Nanobody variants against a Lachnospiraceae DjlA domain protein

Target, the co-chaperone DjlA N-terminal domain-containing protein from Lachnospiraceae: MLKDDYIMRMINEMIHAVLVLLLGKDSENGEKLELPEVTEDNTFQKLIAMAGEGQINEAENMLWDLLEDNEIKYFQMALLFYDYLNDLDDDVLEQGDFSREEIADGLARVMKLYGYEDMARTFLI

Starting nanobody, numbered sequentially along the chain: QVQLQESGGGLVQAGGSLRLSCAASGSDSGPDLMGWYRQAPGKQREFVAISFESPTIYAGSVKGRFTISRDNAKNTVYLQMNSLEPEDTAVYYCNVVLRYYLYWGQGTQVTVSA

Computed backbone of the complex, before any changes:
């Protein structure tokens, strides 16, 4: 319980930090930090639906196939995917054969892939 | 509507120090994130520091020289800037994030002379 609360907070803070770093330099005052091009994407919606139905490892595998293209859209998609997983109840994660440590590990690997390894290390300690 | 008020900027010689302050008002709850960006003439706005409840993150160019801190009772973030260099000359902007909304202050000028 205490360990899970810590991991959930670290994941949330890491995602928020990257979103601020990606969007903050160009954002206007009062602008919502949102990614409509990602959230409205059919592939993203499929990933979220799969994960919500318990096919979490399968959804993560599909996501990682996309990340091989090294495009910023897919980095943003990964951030929102792990944010969604972090919001799932423990029971849903367990039924999907997944853990909060695996969320943190997956997010850290995405961060490393896109050049944010130093920031990921800050949150994982 | 969140409002941010920066203070503490000014003119200082290289090697000197300044402390910036930013007070947030107009929100029923404290901000999730408070941070600092800066913009030098002719350049894009760049990240300086972000303060969460637990970790702090710094841009590489300021790490070890700048320290961000928060006073949550006052909804205020500070930036202690030591060992200032002329390259630190910029307008410094406070920012906060509340429920995925990003808010900026008006900026405070920091000028570091050789």
């Amino acid at each position: 319980m205490l360990k899970d609360d810590y991991i959930m907070r670290m994941i949330n803070e890491m995602i928020h930090a990257v979103l601020v770093l990606l969007l903050g330099k160009d954002s206007e005052n009062g602008e919502k930090l949102e990614l409509p091009e990602v959230t409205e994407d059919n592939t993203f919606q499929k990933l979220i639906a799969m994960a919500g139905e318990g096919q979490i490892n399968e959804a993560e595998n599909m996501l990682w196939d996309l990340l091989e293209d090294n495009e910023i859209k897919y980095f943003q998609m990964a951030l929102l995917f792990y944010d969604y997983l972090n919001d799932l109840d423990d029971d849903v994660l367990e039924q999907g054969d997944f853990s909060r440590e695996e969320i943190a590990d997956g997010l850290a690997r995405v961060m490393k892939l896109y050049g944010y390894e130093d920031m990921a290390r800050t949150f994982l300690i | 509507q969140v409002q941010l008020q920066e203070s503490g900027g000014g003119l200082v010689q290289a090697g000197g120090s300044l402390r910036l302050s930013c007070a947030a008002s107009g929100s029923d709850s404290g901000p999730d994130l408070m941070g600092w960006y800066r913009q030098a003439p002719g350049k894009q706005r760049e990240f300086v520091a972000i303060s969460f409840e637990s970790p702090t993150i710094y841009a590489g160019s300021v790490k070890g020289r700048f320290t961000i801190s928060r006073d949550n009772a006052k909804n205020t973030v500070y930036l202690q800037m030591n060992s200032l260099e002329p390259e630190d000359t910029a307008v410094y902007y406070c920012n906060v994030v509340l429920r995925y909304y990003l808010y900026w202050g008006q900026g405070t000028q920091v000028t570091v002379s050789a």

Every statement about binding rests on a computed assessment of a modelled complex, so neither the structures nor the outcomes were measured.

1. The I57N change, in CDR2 of the nanobody, reduced predicted binding relative to the starting design. It replaced a branched hydrocarbon side chain with a small polar amide. Neither sequence could be placed reliably on the target, so no contacts were available to explain the difference. The starting design remained the current lead.

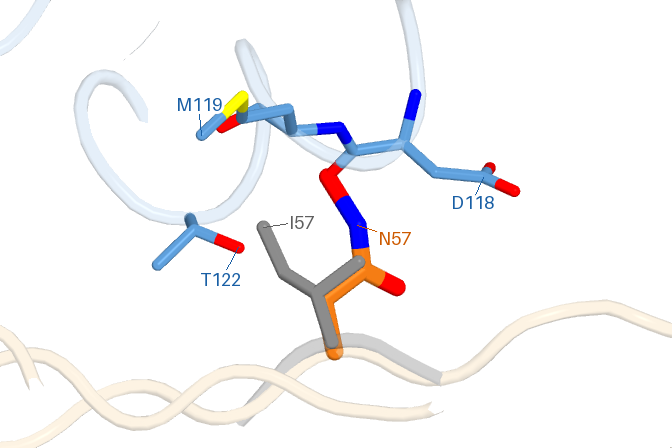
I57N near target D118, M119 and T122, with the old side chain in gray, the new one in orange and target residues in blue. Each close-up shows one of several predicted models, with close polar atoms joined by dashes; the text follows the consensus of the predictions, so the two can differ.

2. With L102K and Y103L together in CDR3, the nanobody was expected to be a weaker binder. The mutant added a positive charge and removed an aromatic ring. Like the starting design, it had no trustworthy binding geometry, and the effects of the two changes could not be separated. Neither was kept.

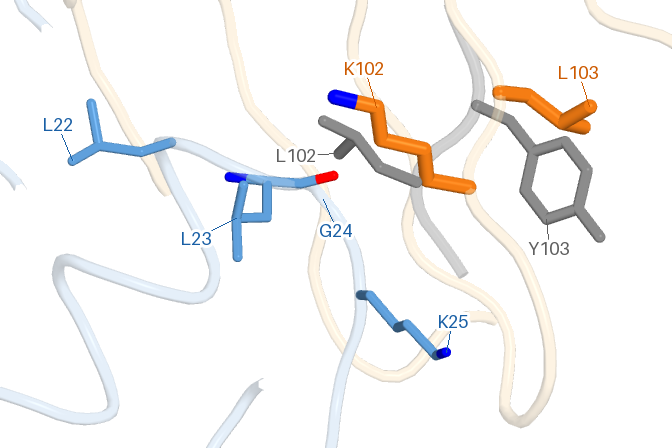
L102K and Y103L near target L22, L23, G24 and K25.

3. P55A, in CDR2, improved predicted binding. The model now settled on a well-defined complex, in which the new alanine lay against target F123. Proline restricts the backbone and lacks an amide hydrogen, so its removal may have let the loop adopt a better-fitting shape while offering a methyl group to the target's ring. This mutant became the current lead.

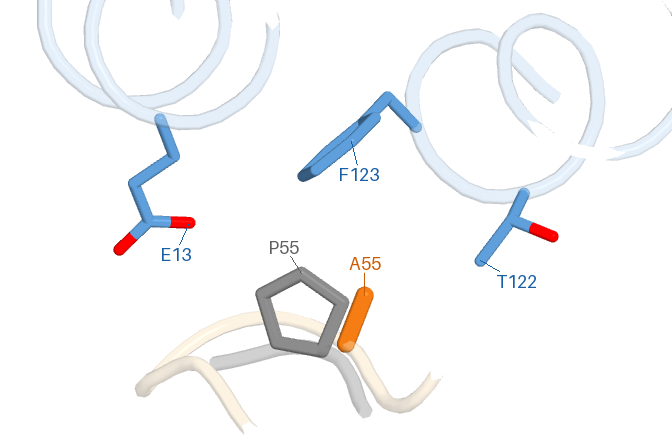
P55A with target E13, T122 and F123.

4. Combining N95M and L102G in CDR3 gave a large predicted loss. In the current lead, N95 only grazed target V20, whereas L102 packed against target L33 and formed backbone hydrogen bonds with the target strand at G30 and E31. The mutant had no reliable placement. Glycine could have loosened that strand pairing, although the methionine may also have contributed. Both changes were dropped.

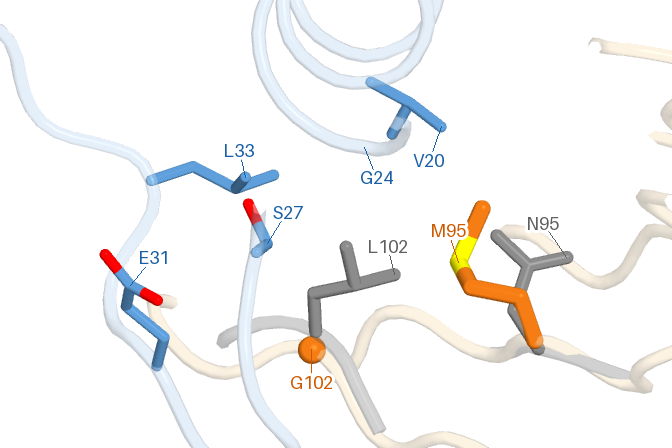
N95M and L102G with target V20, S27, E31 and L33.

5. Predicted affinity was much lower with D32G, in CDR1. The aspartate had made only glancing contact with target H16, yet without it the complex could no longer be modelled with confidence. So small a contact did not explain the result; glycine may instead have made the loop too flexible. D32 was retained.

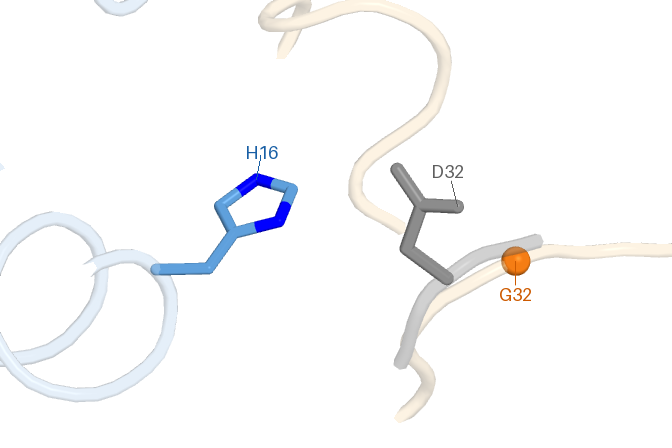
D32G beside target H16.

6. The CDR3 change Y101I was predicted to destabilize the complex severely. Y101 had rested against target K32, in the middle of the stretch that paired with CDR3, and the isoleucine mutant lacked a dependable binding mode. A flat ring can lie along the hydrocarbon part of a lysine, an arrangement that a shorter, branched side chain may not have reproduced. The current lead stayed as it was.

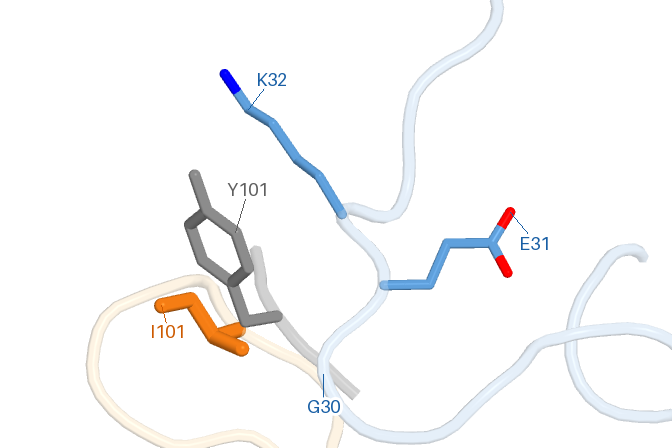
Y101I with target G30, E31 and K32.

7. A mutant carrying I50W in CDR2 and Y100H in CDR3 was expected to be a far weaker binder. I50 had packed against target V20, while Y100 lay on target H16 and hydrogen-bonded through its backbone to target L33. No credible complex emerged for the mutant. Tryptophan may have been too bulky, or histidine too short to cover the same surface, but neither was tried alone. Both were set aside.

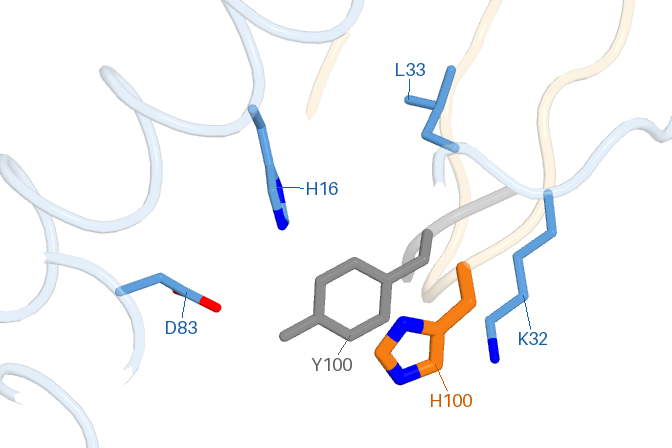
Y100H with target H16, K32, L33 and D83.

8. For N95L with Y101D, both in CDR3, predicted binding was sharply reduced. The current lead had a marginal contact between N95 and target V20 and a fuller one between Y101 and target K32; the mutant's position on the target was unresolved. An aspartate might have paired with the lysine, but any such attraction apparently did not make up for losing the ring, the asparagine or both. Neither change was carried forward.

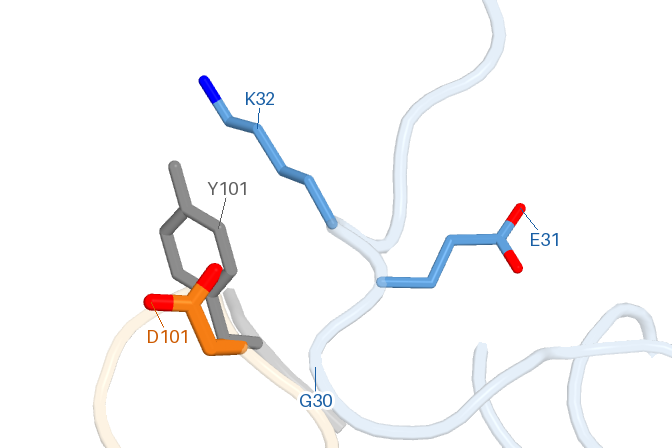
Y101D with target G30, E31 and K32.

9. Y101R and L102G, at neighbouring CDR3 positions, produced a large predicted loss. They removed the side chains that had packed on target K32 and L33, and the model again found no convincing arrangement. Arginine would have brought a positive charge next to the target's lysine, and glycine would have added flexibility where the backbones paired. Either could have been responsible, and the current lead was unchanged.

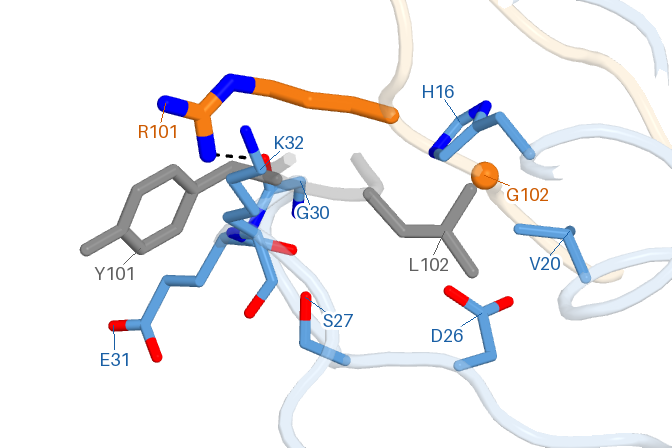
Y101R and L102G with target S27, G30, E31 and K32.

10. With I57M in CDR2, predicted affinity was far lower. I57 had sat against target M119 and F123, a hydrophobic patch on a helix near the C-terminus, whereas the mutant could not be positioned reliably. Methionine is also nonpolar, so hydrophobicity alone seemed insufficient. Together with the earlier I57N result, this suggested a preference for the compact, branched shape of isoleucine, which was kept.

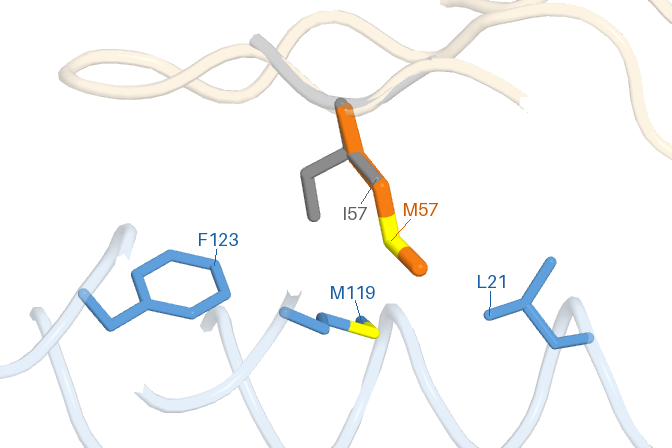
I57M with target L21, M119 and F123.

11. F52L, in CDR2, was predicted to stabilize the complex substantially. The phenylalanine had contacted target E13, A17 and F123, and the leucine kept only E13 and F123. A salt bridge from nanobody E53 to target R9 also disappeared. The contacts therefore did not account for the gain, though the smaller side chain may have fitted between the target's helices with less strain. This mutant, carrying P55A and F52L, became the current lead.

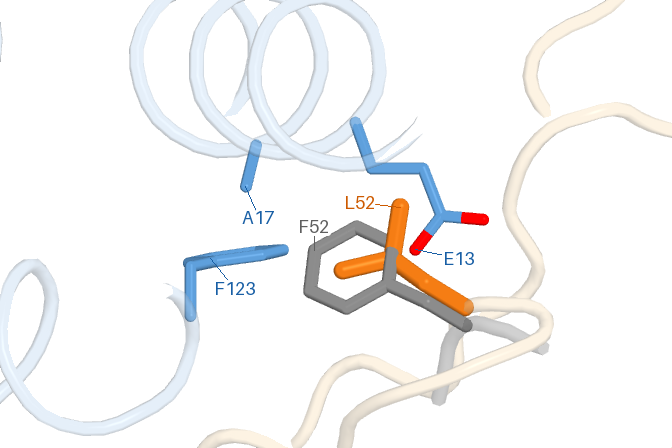
F52L with target E13, A17 and F123.

12. Pairing L33D in CDR1 with V97A in CDR3 greatly reduced predicted binding. The nanobody's L33 had covered target H16 and V20, and its V97 had touched the target's own L33. The mutant yielded no well-defined complex. Placing a carboxylate against a largely nonpolar helix face was a plausible cause, since burying a charge is costly, but the shortening of residue 97 could not be excluded. Neither change was kept.

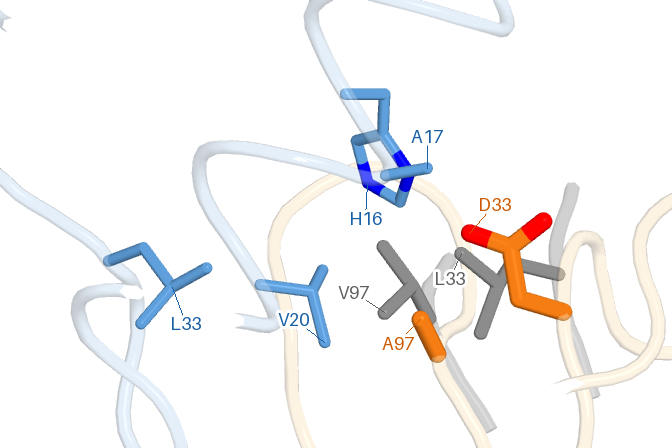
L33D and V97A with target H16, A17, V20 and L33.

13. L102N alone, in CDR3, was expected to make a much weaker binder. The asparagine preserved the leucine's backbone hydrogen bonds to target G30 and E31 and its packing on target L33, and it added hydrogen bonds to target S27 and the backbone of G24. Elsewhere, target V20 gained contact with nanobody V97 and lost it with I50. These contacts did not explain the drop, and they showed that extra hydrogen bonds were no guarantee of a better prediction. The current lead kept L102.

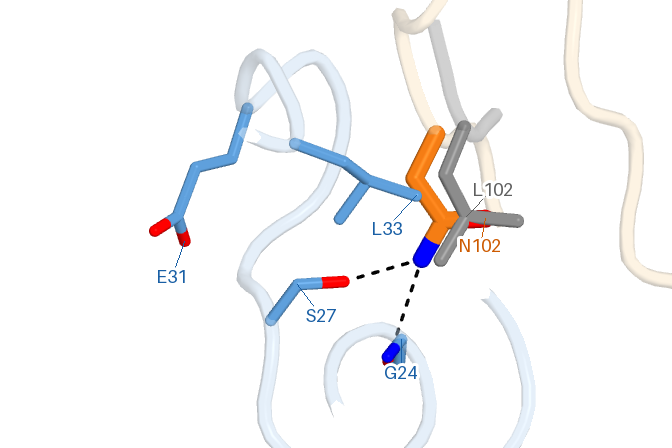
L102N with target G24, S27, E31 and L33.

14. Two enlargements in CDR3, V97L and Y101W, were together predicted to destabilize the complex markedly. Residue 97 moved from target L33 to H16 and V20, and residue 101 from target K32 to P36. Nanobody Y100 left target H16 for L35 and L80 and lost its backbone hydrogen bond to target L33. Nanobody L102 gained target V20 but lost its backbone bond to G30. The added bulk appeared to have pushed CDR3 out of its strand pairing, and the mutant was discarded.

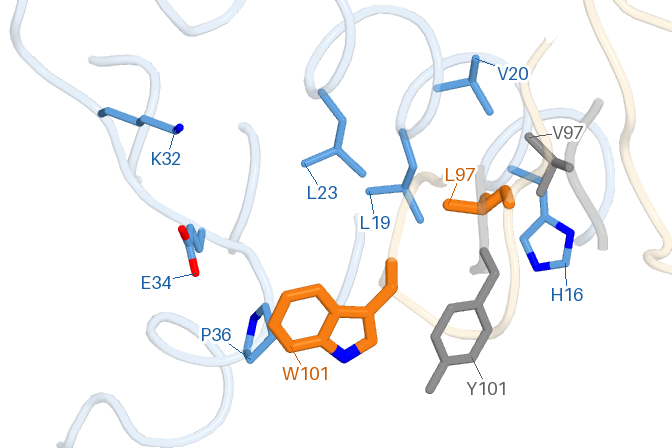
V97L and Y101W with target H16, V20, K32 and P36.

15. Predicted affinity was lower for S54T in CDR2 combined with Y100F in CDR3. The threonine kept both of the serine's hydrogen bonds to target E13. The phenylalanine kept the tyrosine's packing on target H16 and L19 and its backbone bond to target L33, and also touched K32. Nanobody E53 gained a salt bridge to target R9 and a backbone bond to E13, but I50 lost target V20 and V97 lost target L33. That lost packing, or the missing tyrosine hydroxyl, may have outweighed the gains. The pair was not adopted.

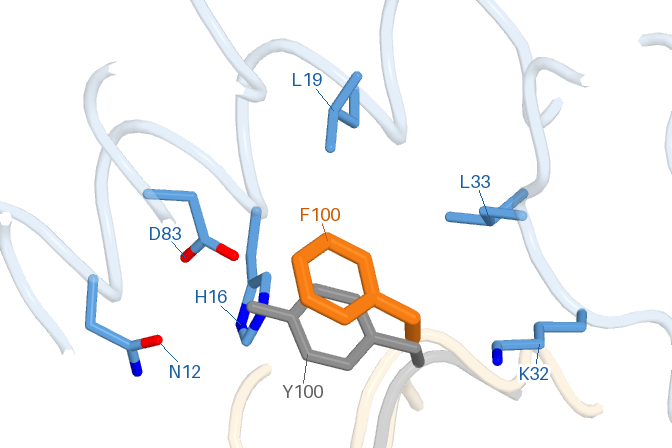
Y100F with target N12, H16, L19, K32, L33 and D83.

16. S54R in CDR2 with Y103V in CDR3 led to a large predicted loss. S54 had made two hydrogen bonds to target E13, Y103 had lain against target G30, and the mutant's binding mode was uncertain. Arginine could in principle have paired with E13, but it is much longer than serine and would have been near target R9. Valine, for its part, offered no flat ring to lay over the glycine. Either change could have mattered, and neither was kept.

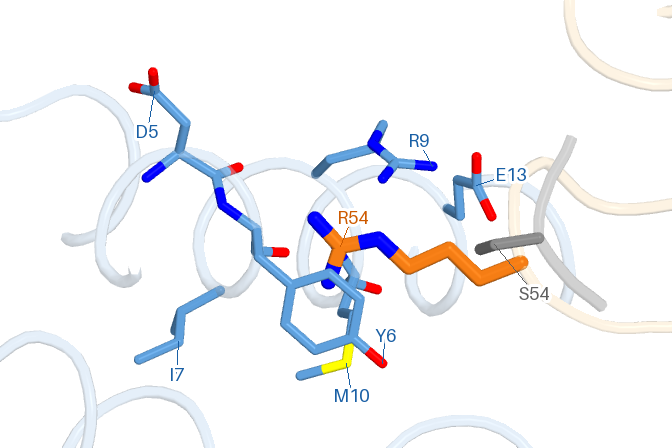
S54R with target Y6, R9, M10 and E13.

17. When V97S and L102N were made together in CDR3, predicted binding was improved. Residue 97 exchanged its packing on target L33 for packing and a hydrogen bond with target H16. N102 again kept the strand pairing and contact with target L33 while bonding to target G24 and S27. Nanobody L33 gained target A17, E53 gained a backbone bond to target E13, and framework W104 reached target K25, although Y37 and I50 lost target V20. Since L102N alone had been strongly unfavorable, V97S made the difference in this background, perhaps by giving the histidine a polar partner. Serine was never tried with L102, so the value of the asparagine remained unclear. Both changes entered the current lead.

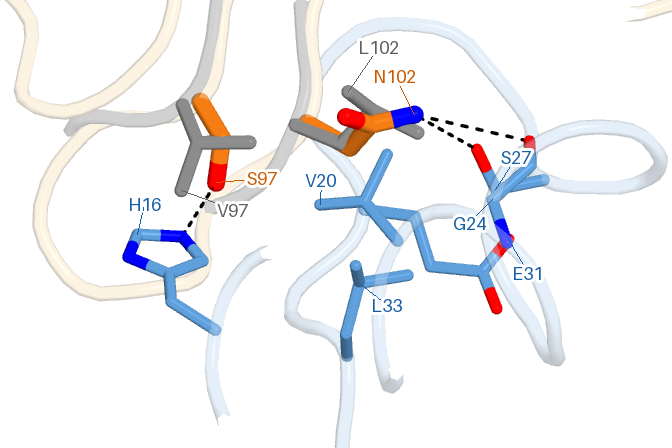
V97S and L102N with target H16, G24, S27, E31 and L33.

18. The mutant with S54T in CDR2 and Y100R in CDR3 was expected to be a stronger binder. T54 retained the hydrogen bonds to target E13 and added packing on target Y6, R9 and E13. R100 preserved the tyrosine's contacts with target H16, L19 and L33, and added a hydrogen bond to target N12 and a salt bridge to D83. Arginine seemed well suited here, with a hydrocarbon stem for packing and a charged tip for the acid. Nanobody E53 regained its salt bridge to target R9, nanobody L33 shifted from target A17 to H16, and N102 lost its bond to target G24. S54T had earlier been part of a predicted loss, but with a different partner and background, so neither change could take sole credit. Both were carried into the current lead.

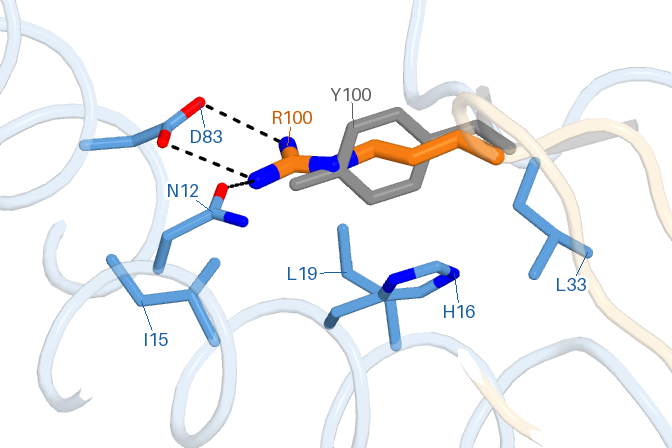
Y100R with target N12, H16, L19, L33 and D83.

19. L52F, restoring the original CDR2 residue, was predicted to destabilize the complex heavily. L52 had packed against target E13 and F123, and with phenylalanine the model no longer gave a reliable placement. This agreed with the earlier gain from F52L: in two backgrounds the smaller side chain was preferred, possibly because the ring crowded the site. The current lead kept L52.

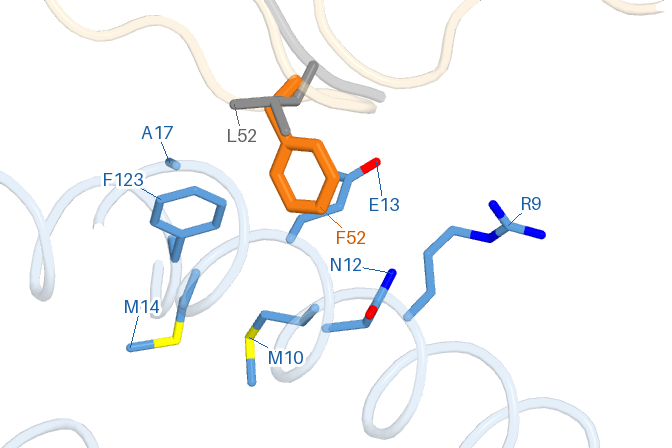
L52F with target R9, E13, A17 and F123.

The best design overall was mutant 18, which carried F52L, S54T, P55A, V97S, Y100R and L102N. It had a confidently modelled interface and was expected to be a far stronger binder than the starting nanobody.

Its sequence: QVQLQESGGGLVQAGGSLRLSCAASGSDSGPDLMGWYRQAPGKQREFVAISLETATIYAGSVKGRFTISRDNAKNTVYLQMNSLEPEDTAVYYCNVSLRRYNYWGQGTQVTVSA

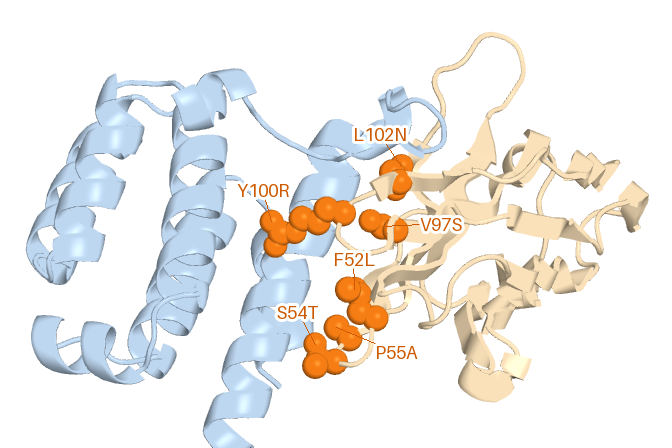
The whole final complex, with the target in pale blue, the nanobody in pale orange and the side chains that differ from the start as orange spheres.

The predictions favored a CDR2 with compact side chains against the target's helices. Nanobody L52, A55 and I57 gathered around target F123, with I57 also covering M119. Leucine was preferred to phenylalanine at 52, alanine to proline at 55, and isoleucine to methionine or asparagine at 57. Beside this patch, a small hydroxyl-bearing residue at 54 bonded to target E13, and E53 paired with target R9, although it also lay close to the like-charged E13.

They also favored a CDR3 whose backbone paired with the target from G30 to L33, through nanobody residues 100 and 102. The best side chains combined a long, positively charged R100 reaching target D83, a tyrosine at 101 against target K32, and a small polar S97 against target H16. N102 was favorable only in designs that also had S97. Nanobody L33, Y37, F47 and I50 supplied nonpolar cover for target V20 and L21, while Y103 and W104 lay against the target between G24 and G30.

On these predictions, the changes to avoid were glycine at nanobody position 32, a phenylalanine ring at 52, and isoleucine in place of Y101. Glycine at 102, a charge at 33, and added bulk at 50, 54, 97 or 101 were also suspect, though each was seen only alongside a second change. Preserving the fit of both loops appeared to matter more than simply adding contacts.